# Antibody Fv design against a Bacteroidota ribosomal subunit interface protein

Target sequence: MKVQMHSVHFDADQKLLDFIQKRLDKLETFYDRVTEGEVILKLNNKDGIANKTVEIKLLVPGATLFSQEDAPSFEAAADAASESLKRQITKHKEKILAH

Starting Fv, with each chain numbered sequentially: VH: EVQLVESGGGLIQPGGSLRLSCVVSGFDVDDDEMSWIRQAPGKGLEWVSVIKPSGNTYYADSVKGRFTISRDSSQNTLYLQMNSLRAEDTAVYYCARREYPGYAWGQGTLVTVSS VL: DIQMTQSPSPLSASVGDRVTITCQASQDISNRLNWYQQKPGKAPKLLIHDATSLAAGVPSRFSGSGSGTDFTFTISSLQPEDIATYYCQQWLSSPYTFGGGTKVEIK

Computed backbone of the complex, before any changes:
């Protein structure tokens, strides 16, 4: 899928961006009507272990699906956000099928 | 349809404790980001706490160490345990679900902390 | 924490006036800013999301602009039903802080 990625106040390396792209492309296999994604990467430097923030928006017909998660690494935050979006995709498909 | 119904508010003395409940329907409480937002009478909105689908919790500085957000998926309910209550905690407390681009809000429950 | 400084507070204007409310974030929040309208006894209503996008069913006299740290909310021609308190909120990262609010009154 087509994904725009933005990092706030830092330069994300290409391995991280490729990791995130691969995770989002995997979500498209569950629902091929996902057209675009937007990702924000932010360092959340607040007193804690989970100081990396990943926000993901996915455009689907009739809705924008959204997840924002924090973790000790961007990869872990992206994984958590992707799992949330997978559940949202499943529920969105069920809502459509329920009439 | 998404519905959020808060309860548990009331009058309490300073130093006391209350637990707020928010029973939700139309979605599973642990699948979405859930927040408590409060508004003191005649004052502005103040974000209080959030629980992420991952289970991570975050708090405003004004309530850290005193308030605990939690959820129970078997009862489809969000909670806010409020301890060591102070007069400045007096507010209407809203349960809110993240519904990009904004929130789905409950009706609110009033907590009054007064001697 | 990201602080949101909102001005003016309060504001009085006449019907038909152009009303401008500003919100300044203590750090770059990209376009992750919403504007809400709240009438007494009601939950806040979303008017503008992602700094500039009009929410569904909201009249076109409402608009938003800005990115980064400086944001503006505008009512192009104030109507009597626009008497309310208006709040900005950043939602880039928790805590998702609100501005202090701007109470708009008709003089």
């Amino acid at each position: 899928m087509k994904v725009q990625m933005h990092s706030v106040h830092f330069d994300a390396d290409q391995k991280l961006l490729d990791f995130i792209q691969k995770r989002l492309d995997k979500l498209e296999t569950f629902y091929d009507r996902v057209t675009e994604g937007e990702v924000i990467l932010k360092l959340n430097n607040k007193d804690g272990i989970a100081n990396k923030t990943v926000e993901i928006k996915l455009l689907v017909p009739g809705a924008t699906l959204f997840s924002q998660e924090d973790a000790p690494s961007f990869e872990a935050a992206a994984d958590a956000a992707s799992e949330s979006l997978k559940r949202q995709i499943t529920k969105h498909k069920e809502k459509i099928l329920a009439h | 349809e998404v519905q959020l119904v808060e309860s548990g508010g009331g009058l309490i003395q300073p130093g006391g404790s209350l637990r707020l409940s928010c029973v939700v329907s139309g979605f599973d409480v642990d699948d979405d980001e859930m927040s408590w937002i409060r508004q003191a009478p005649g004052k502005g909105l103040e974000w209080v706490s959030v629980i992420k689908p991952s289970g991570n919790t975050y708090y405003a500085d004004s309530v850290k160490g005193r308030f605990t957000i939690s959820r129970d998926s078997s009862q489809n309910t969000l909670y806010l345990q409020m301890n060591s209550l102070r007069a400045e905690d007096t507010a209407v407390y809203y349960c809110a679900r993240r519904e990009y681009p904004g929130y789905a809000w409950g009706q609110g429950t009033l907590v009054t902390v007064s001697s | 924490d990201i602080q949101m400084t909102q001005s003016p507070s309060p504001l009085s204007a006449s019907v038909g006036d152009r009303v401008t409310i500003t919100c300044q974030a203590s750090q770059d929040i990209s376009n992750r800013l919403n504007w809400y309208q709240q009438k007494p006894g009601k939950a806040p209503k979303l008017l503008i999301h992602d700094a500039t996008s009009l929410a569904a069913g909201v009249p076109s006299r409402f608009s938003g602009s800005g990115s980064g740290t400086d944001f503006t909310f505008t009512i192009s021609s104030l109507q009597p039903e626009d008497i309310a308190t208006y709040y900005c909120q950043q939602w880039l990262s928790s805590p998702y802080t609100f501005g202090g609010g701007t109470k708009v009154e008709i003089k």

All structures and effects on binding described here are computed, not measured.

## Heavy-chain D28Q

Heavy-chain D28Q is predicted to be tolerated, and the parent sequence stays as it is. In CDR-H1, the aspartate forms a salt bridge with K91 on a target helix, whereas the neutral glutamine finds no lasting partner. Heavy-chain D31 also pairs with K91 in the parent, which may make this bridge dispensable.

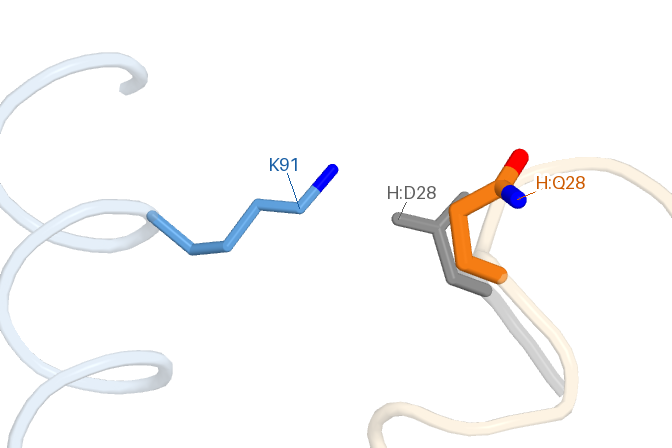
Heavy-chain D28Q beside target K91, with the old side chain in gray, the new one in orange and target residues in blue. Throughout, dashed lines are the polar contacts of just the one model drawn; only those that persist from model to model count as bonds in the text.

## Light-chain R32K

With light-chain R32K, the modelled interaction gets weaker, so arginine stays. This CDR-L1 arginine forms salt bridges with target E38 and E55 and rests against I40. Lysine keeps only the E55 bridge and still lies near the like-charged target K57. Positive charge alone seems insufficient, perhaps because arginine's longer reach and broad guanidinium group fit this surface better.

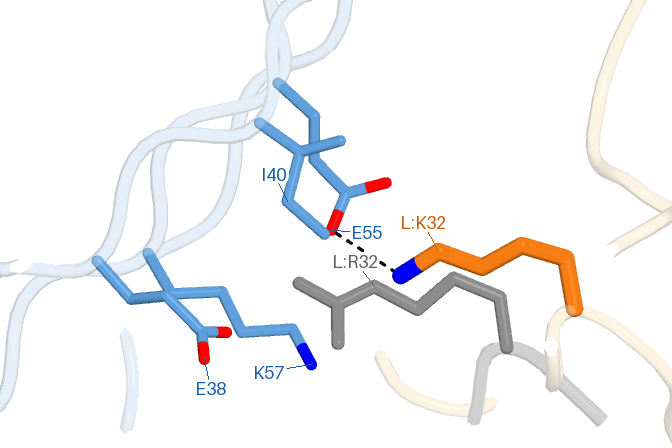
Light-chain R32K with target E38, I40, E55 and K57.

## Heavy-chain R98S

Heavy-chain R98S gives a predicted loss and is dropped. The CDR-H3 arginine lies against F66 on a target strand, while serine makes no persistent contact. The backbone hydrogen bond from light-chain W91 to target Q68 also disappears. A long side chain probably helps here by covering the aromatic ring.

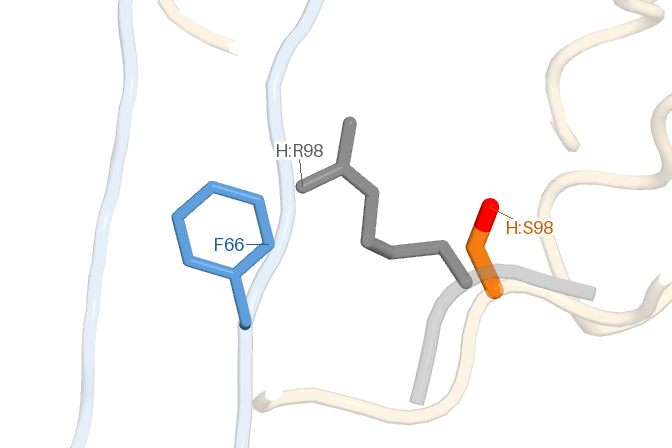
Heavy-chain R98S with target F66.

## Light-chain S93Y

Light-chain S93Y leaves predicted binding about level and is not kept. The CDR-L3 serine only grazes target K42 and Q68. Tyrosine packs against target K42 and N44, and light-chain L92 gains a backbone hydrogen bond to K42. There is room for a ring, but the added contacts bring no clear benefit.

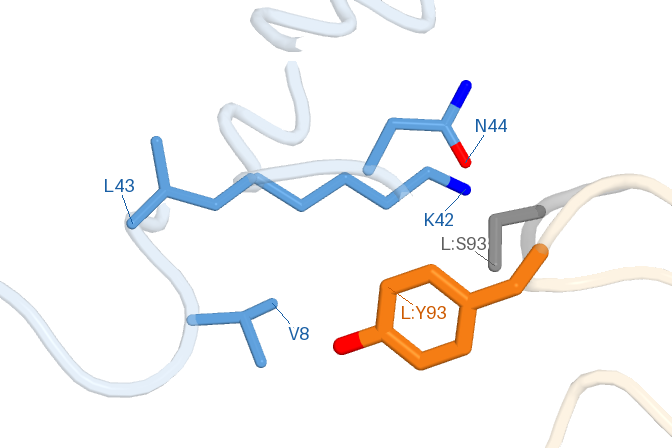
Light-chain S93Y with target V8, K42, L43 and N44.

## Heavy-chain R98Q/E99D and light-chain R32L/S93T

Combining heavy-chain R98Q/E99D with light-chain R32L/S93T makes a far poorer predicted binder, which is discarded. It cannot be placed reliably on the target, so its contacts are unknown. In the parent, heavy-chain E99 and light-chain S93 make little or no contact. Losing the two arginines, with their packing on target F66 and bridges to E38 and E55, is the likelier cause, though no mutation is isolated.

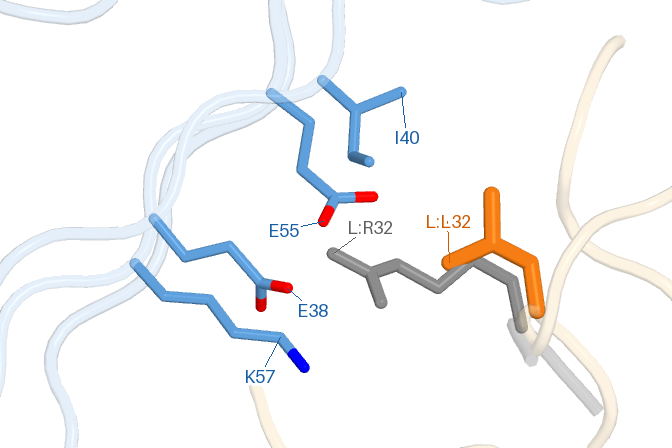
Light-chain R32L, with the variant laid onto the parent's pose, near target E38, I40, E55 and K57.

## Heavy-chain D28H

Heavy-chain D28H is neutral in the prediction, and the parent is retained. Histidine merely brushes target K91 where aspartate forms a salt bridge. As with glutamine, giving up this charge pair appears to cost little.

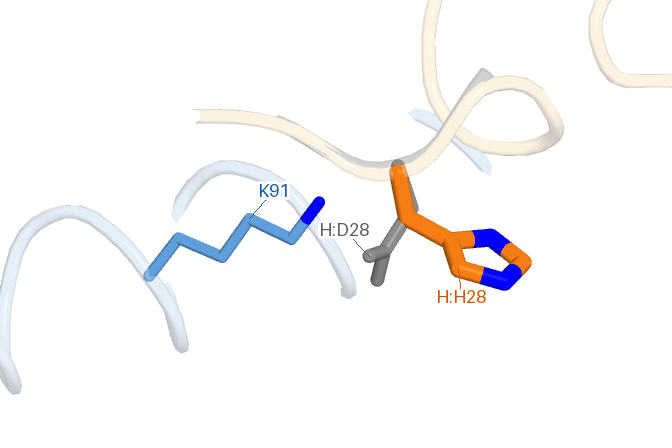
Heavy-chain D28H with target K91.

## Heavy-chain S54N

Heavy-chain S54N is predicted to be damaging and is set aside. The CDR-H2 serine hydrogen-bonds to target E69 through both its backbone and its side chain. Asparagine loses both bonds, although light-chain L92 picks up a backbone bond to target K42. The larger side chain may keep the loop from settling against the target strand.

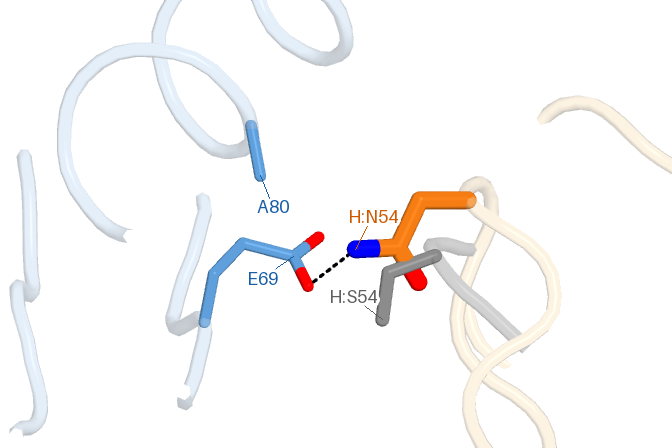
Heavy-chain S54N with target E69 and A80.

## Light-chain S94A

Light-chain S94A brings a predicted gain and joins the parent sequence. Serine in this CDR-L3 position has only glancing contact with K46 in a target loop, whereas alanine makes a backbone hydrogen bond to it. Light-chain R32 meanwhile loses its packing on target I40. Since the new bond uses the backbone, a small shift of the loop may be responsible.

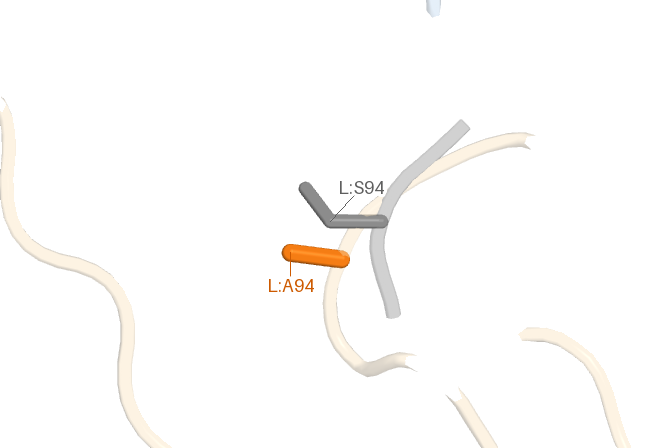
Light-chain S94A, with no target residue close enough to be drawn.

## Heavy-chain D28Y/E33D/Y100E and light-chain L92R

Heavy-chain D28Y/E33D/Y100E with light-chain L92R causes a large predicted loss and is not carried forward. No dependable pose emerges. In the parent, heavy-chain Y100 hydrogen-bonds to target K57 and covers K57, T64 and F66, while light-chain L92 packs on target K42 and bonds to Q68 through its backbone. Putting charges at both packing sites could be costly, especially arginine beside a lysine. Heavy-chain D28 has already proved replaceable and E33 hardly reaches target Q68, but the four effects cannot be separated.

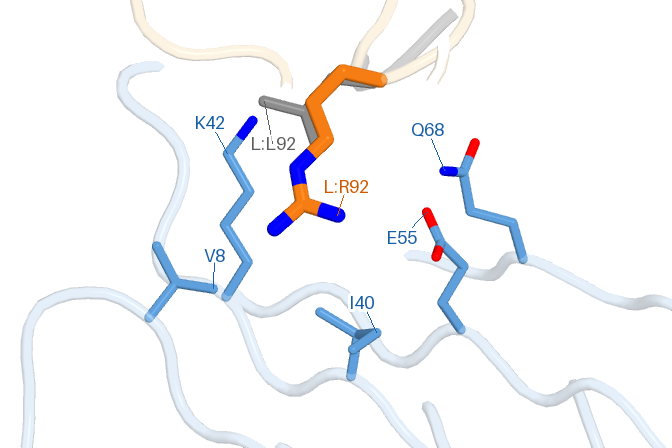
Light-chain L92R with target V8, I40, K42, E55 and Q68.

## Light-chain N31T

Light-chain N31T makes no clear difference to the modelled interaction, so the parent stands. Neither residue at this CDR-L1 position holds a contact with the target. Elsewhere, heavy-chain K52 gains a salt bridge to target D70, and light-chain D28 and R32 pack on target H9 and I40 respectively, without net benefit.

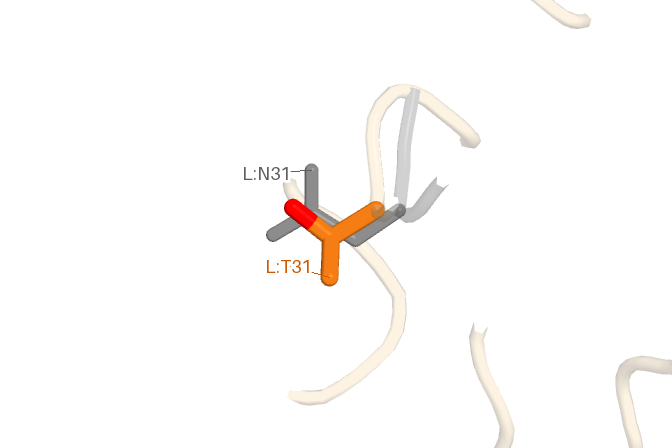
Light-chain N31T, with no target residue close enough to be drawn.

## Heavy-chain Y103W

The modelled interaction gets stronger with heavy-chain Y103W, which is carried forward. Neither ring makes steady contact with the target from this CDR-H3 position. Target K91 trades its salt bridge with heavy-chain D28 for one with heavy-chain D32 and comes near the like-charged heavy-chain R97. Light-chain Y96 loses its hydrogen bond to target Q68. These changes do not explain the gain, which may arise within the Fv.

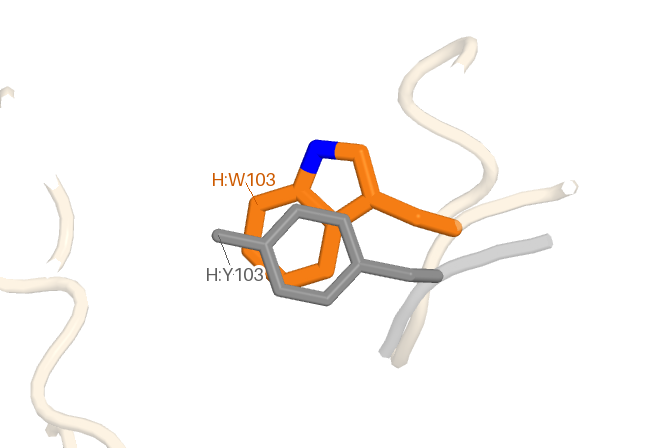
Heavy-chain Y103W, with no target residue close enough to be drawn.

## Heavy-chain Y100H

Heavy-chain Y100H is predicted to be severely damaging, and tyrosine is retained. Histidine keeps the hydrogen bond to target K57 and the packing on K57, T64 and F66, and light-chain Y96 even regains its bond to target Q68. The contacts therefore do not account for the loss. Possibly the smaller, more polar ring covers this patch less well.

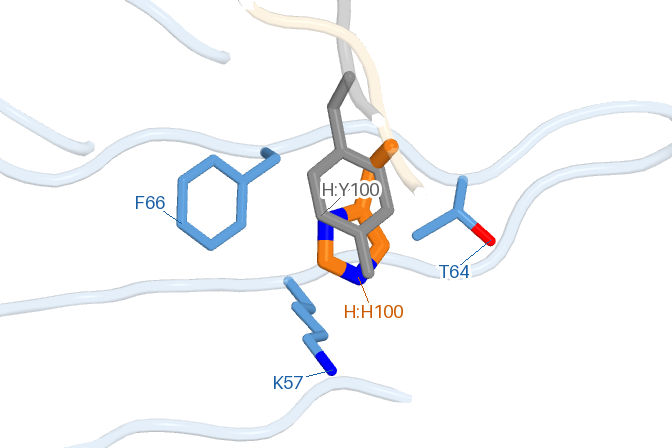
Heavy-chain Y100H with target K57, T64 and F66.

## Heavy-chain D30S/P53F/R98Q and light-chain R32L

The variant carrying heavy-chain D30S/P53F/R98Q and light-chain R32L shows a large predicted loss and is abandoned. Its position on the target is too uncertain to assign contacts. In the parent, heavy-chain D30 skims target R87 and heavy-chain P53 rests on target S84. The two arginines, which engage target F66 and E55, are again replaced together, adding to the suspicion that they matter.

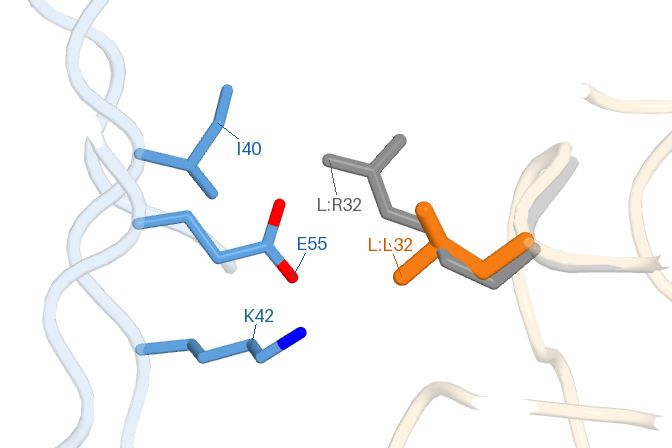
Light-chain R32L with target I40, K42 and E55.

## Heavy-chain P53F/Y58T and light-chain D50L/L92F

Heavy-chain P53F/Y58T with light-chain D50L/L92F is predicted to be advantageous and becomes the parent sequence. In CDR-H2, proline packs only on target S84, whereas phenylalanine spreads across E83, S84 and R87 on the helix and adds a backbone hydrogen bond to E69. Light-chain F92 keeps leucine's contacts with target K42 and Q68, and adds packing on V8 and a backbone bond to K42.

The other mutations give up contacts. Heavy-chain T58 loses tyrosine's hydrogen bond to target D70 and its packing on K46, and light-chain L50 in CDR-L2 loses the salt bridge to target K57. Elsewhere, heavy-chain D30 gains a salt bridge and a backbone bond to target R87, heavy-chain D28 takes target K91 back from D32, and heavy-chain K52 loses a hydrogen bond to target Q68. The added aromatic packing plausibly outweighs the losses, but no single mutation can be credited.

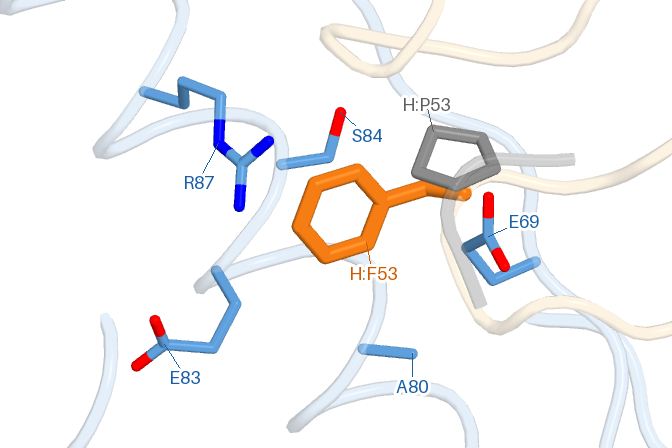
Heavy-chain P53F with target E69, A80, E83, S84 and R87.

## Heavy-chain S54A and light-chain D28N/S93R/A94D

Heavy-chain S54A with light-chain D28N/S93R/A94D is tolerated in the prediction but does not replace the parent. Heavy-chain A54 keeps the backbone bond to target E69, suggesting that small size matters more than the hydroxyl, and heavy-chain F53 adds packing on target E69 and A80. Light-chain N28 loses aspartate's hydrogen bond and packing with target H9, while R93 rests on target N44 as serine does. Light-chain D94 forms a salt bridge with target K46 but sits near the acidic D70. Gains and losses may cancel.

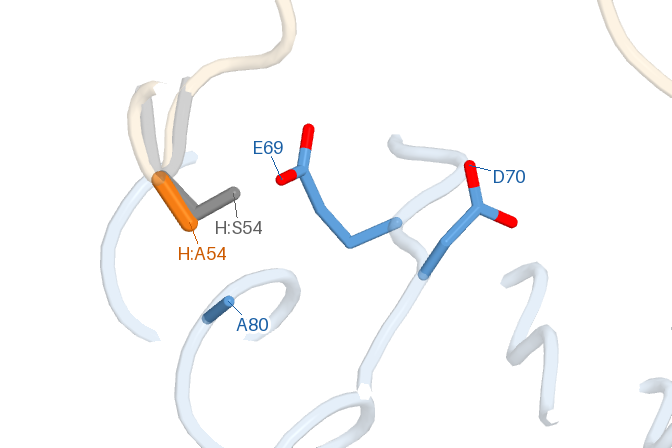
Heavy-chain S54A with target E69, D70 and A80.

## The resulting design

The best design carries heavy-chain P53F/Y58T/Y103W and light-chain D50L/L92F/S94A. It is a far better predicted binder than the starting Fv, with a confidently modelled interface.

Final sequence: VH: EVQLVESGGGLIQPGGSLRLSCVVSGFDVDDDEMSWIRQAPGKGLEWVSVIKFSGNTTYADSVKGRFTISRDSSQNTLYLQMNSLRAEDTAVYYCARREYPGWAWGQGTLVTVSS VL: DIQMTQSPSPLSASVGDRVTITCQASQDISNRLNWYQQKPGKAPKLLIHLATSLAAGVPSRFSGSGSGTDFTFTISSLQPEDIATYYCQQWFSAPYTFGGGTKVEIK

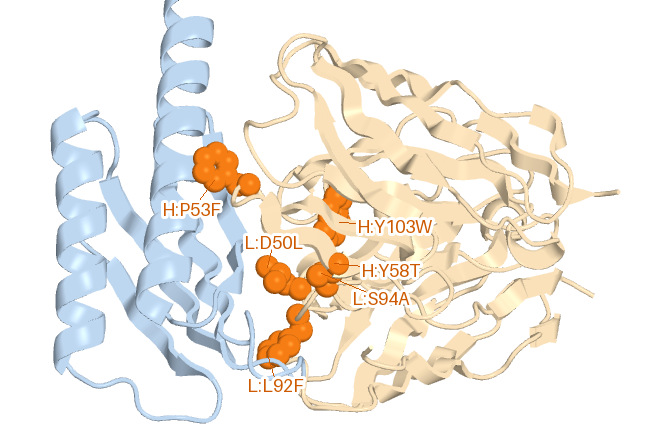
The final complex, with the target in pale blue, the binder in pale orange and side chains that differ from the start as orange spheres.

## What the predictions favor

On the target's strands, the predictions favor tyrosine at heavy-chain 100 over K57, T64 and F66, arginine at heavy-chain 98 against F66, and arginine at light-chain 32 paired with E55. The target's Q68 to D70 stretch takes hydrogen bonds from CDR-H2 and the CDR-L3 backbone, and appears to need a small residue at heavy-chain 54.

Phenylalanines at heavy-chain 53, against the target helix, and light-chain 92, against target V8 and K42, are favored as part of a combination. Light-chain A94 and heavy-chain W103 each give a predicted gain, probably indirectly. Acidic CDR-H1 residues complement target R87 and K91, although heavy-chain 28 accepts substitutions, as do light-chain 31 and 93.

The predictions argue against shortening either key arginine, placing histidine at heavy-chain 100 or asparagine at heavy-chain 54, and replacing several of the residues that carry the interface at once.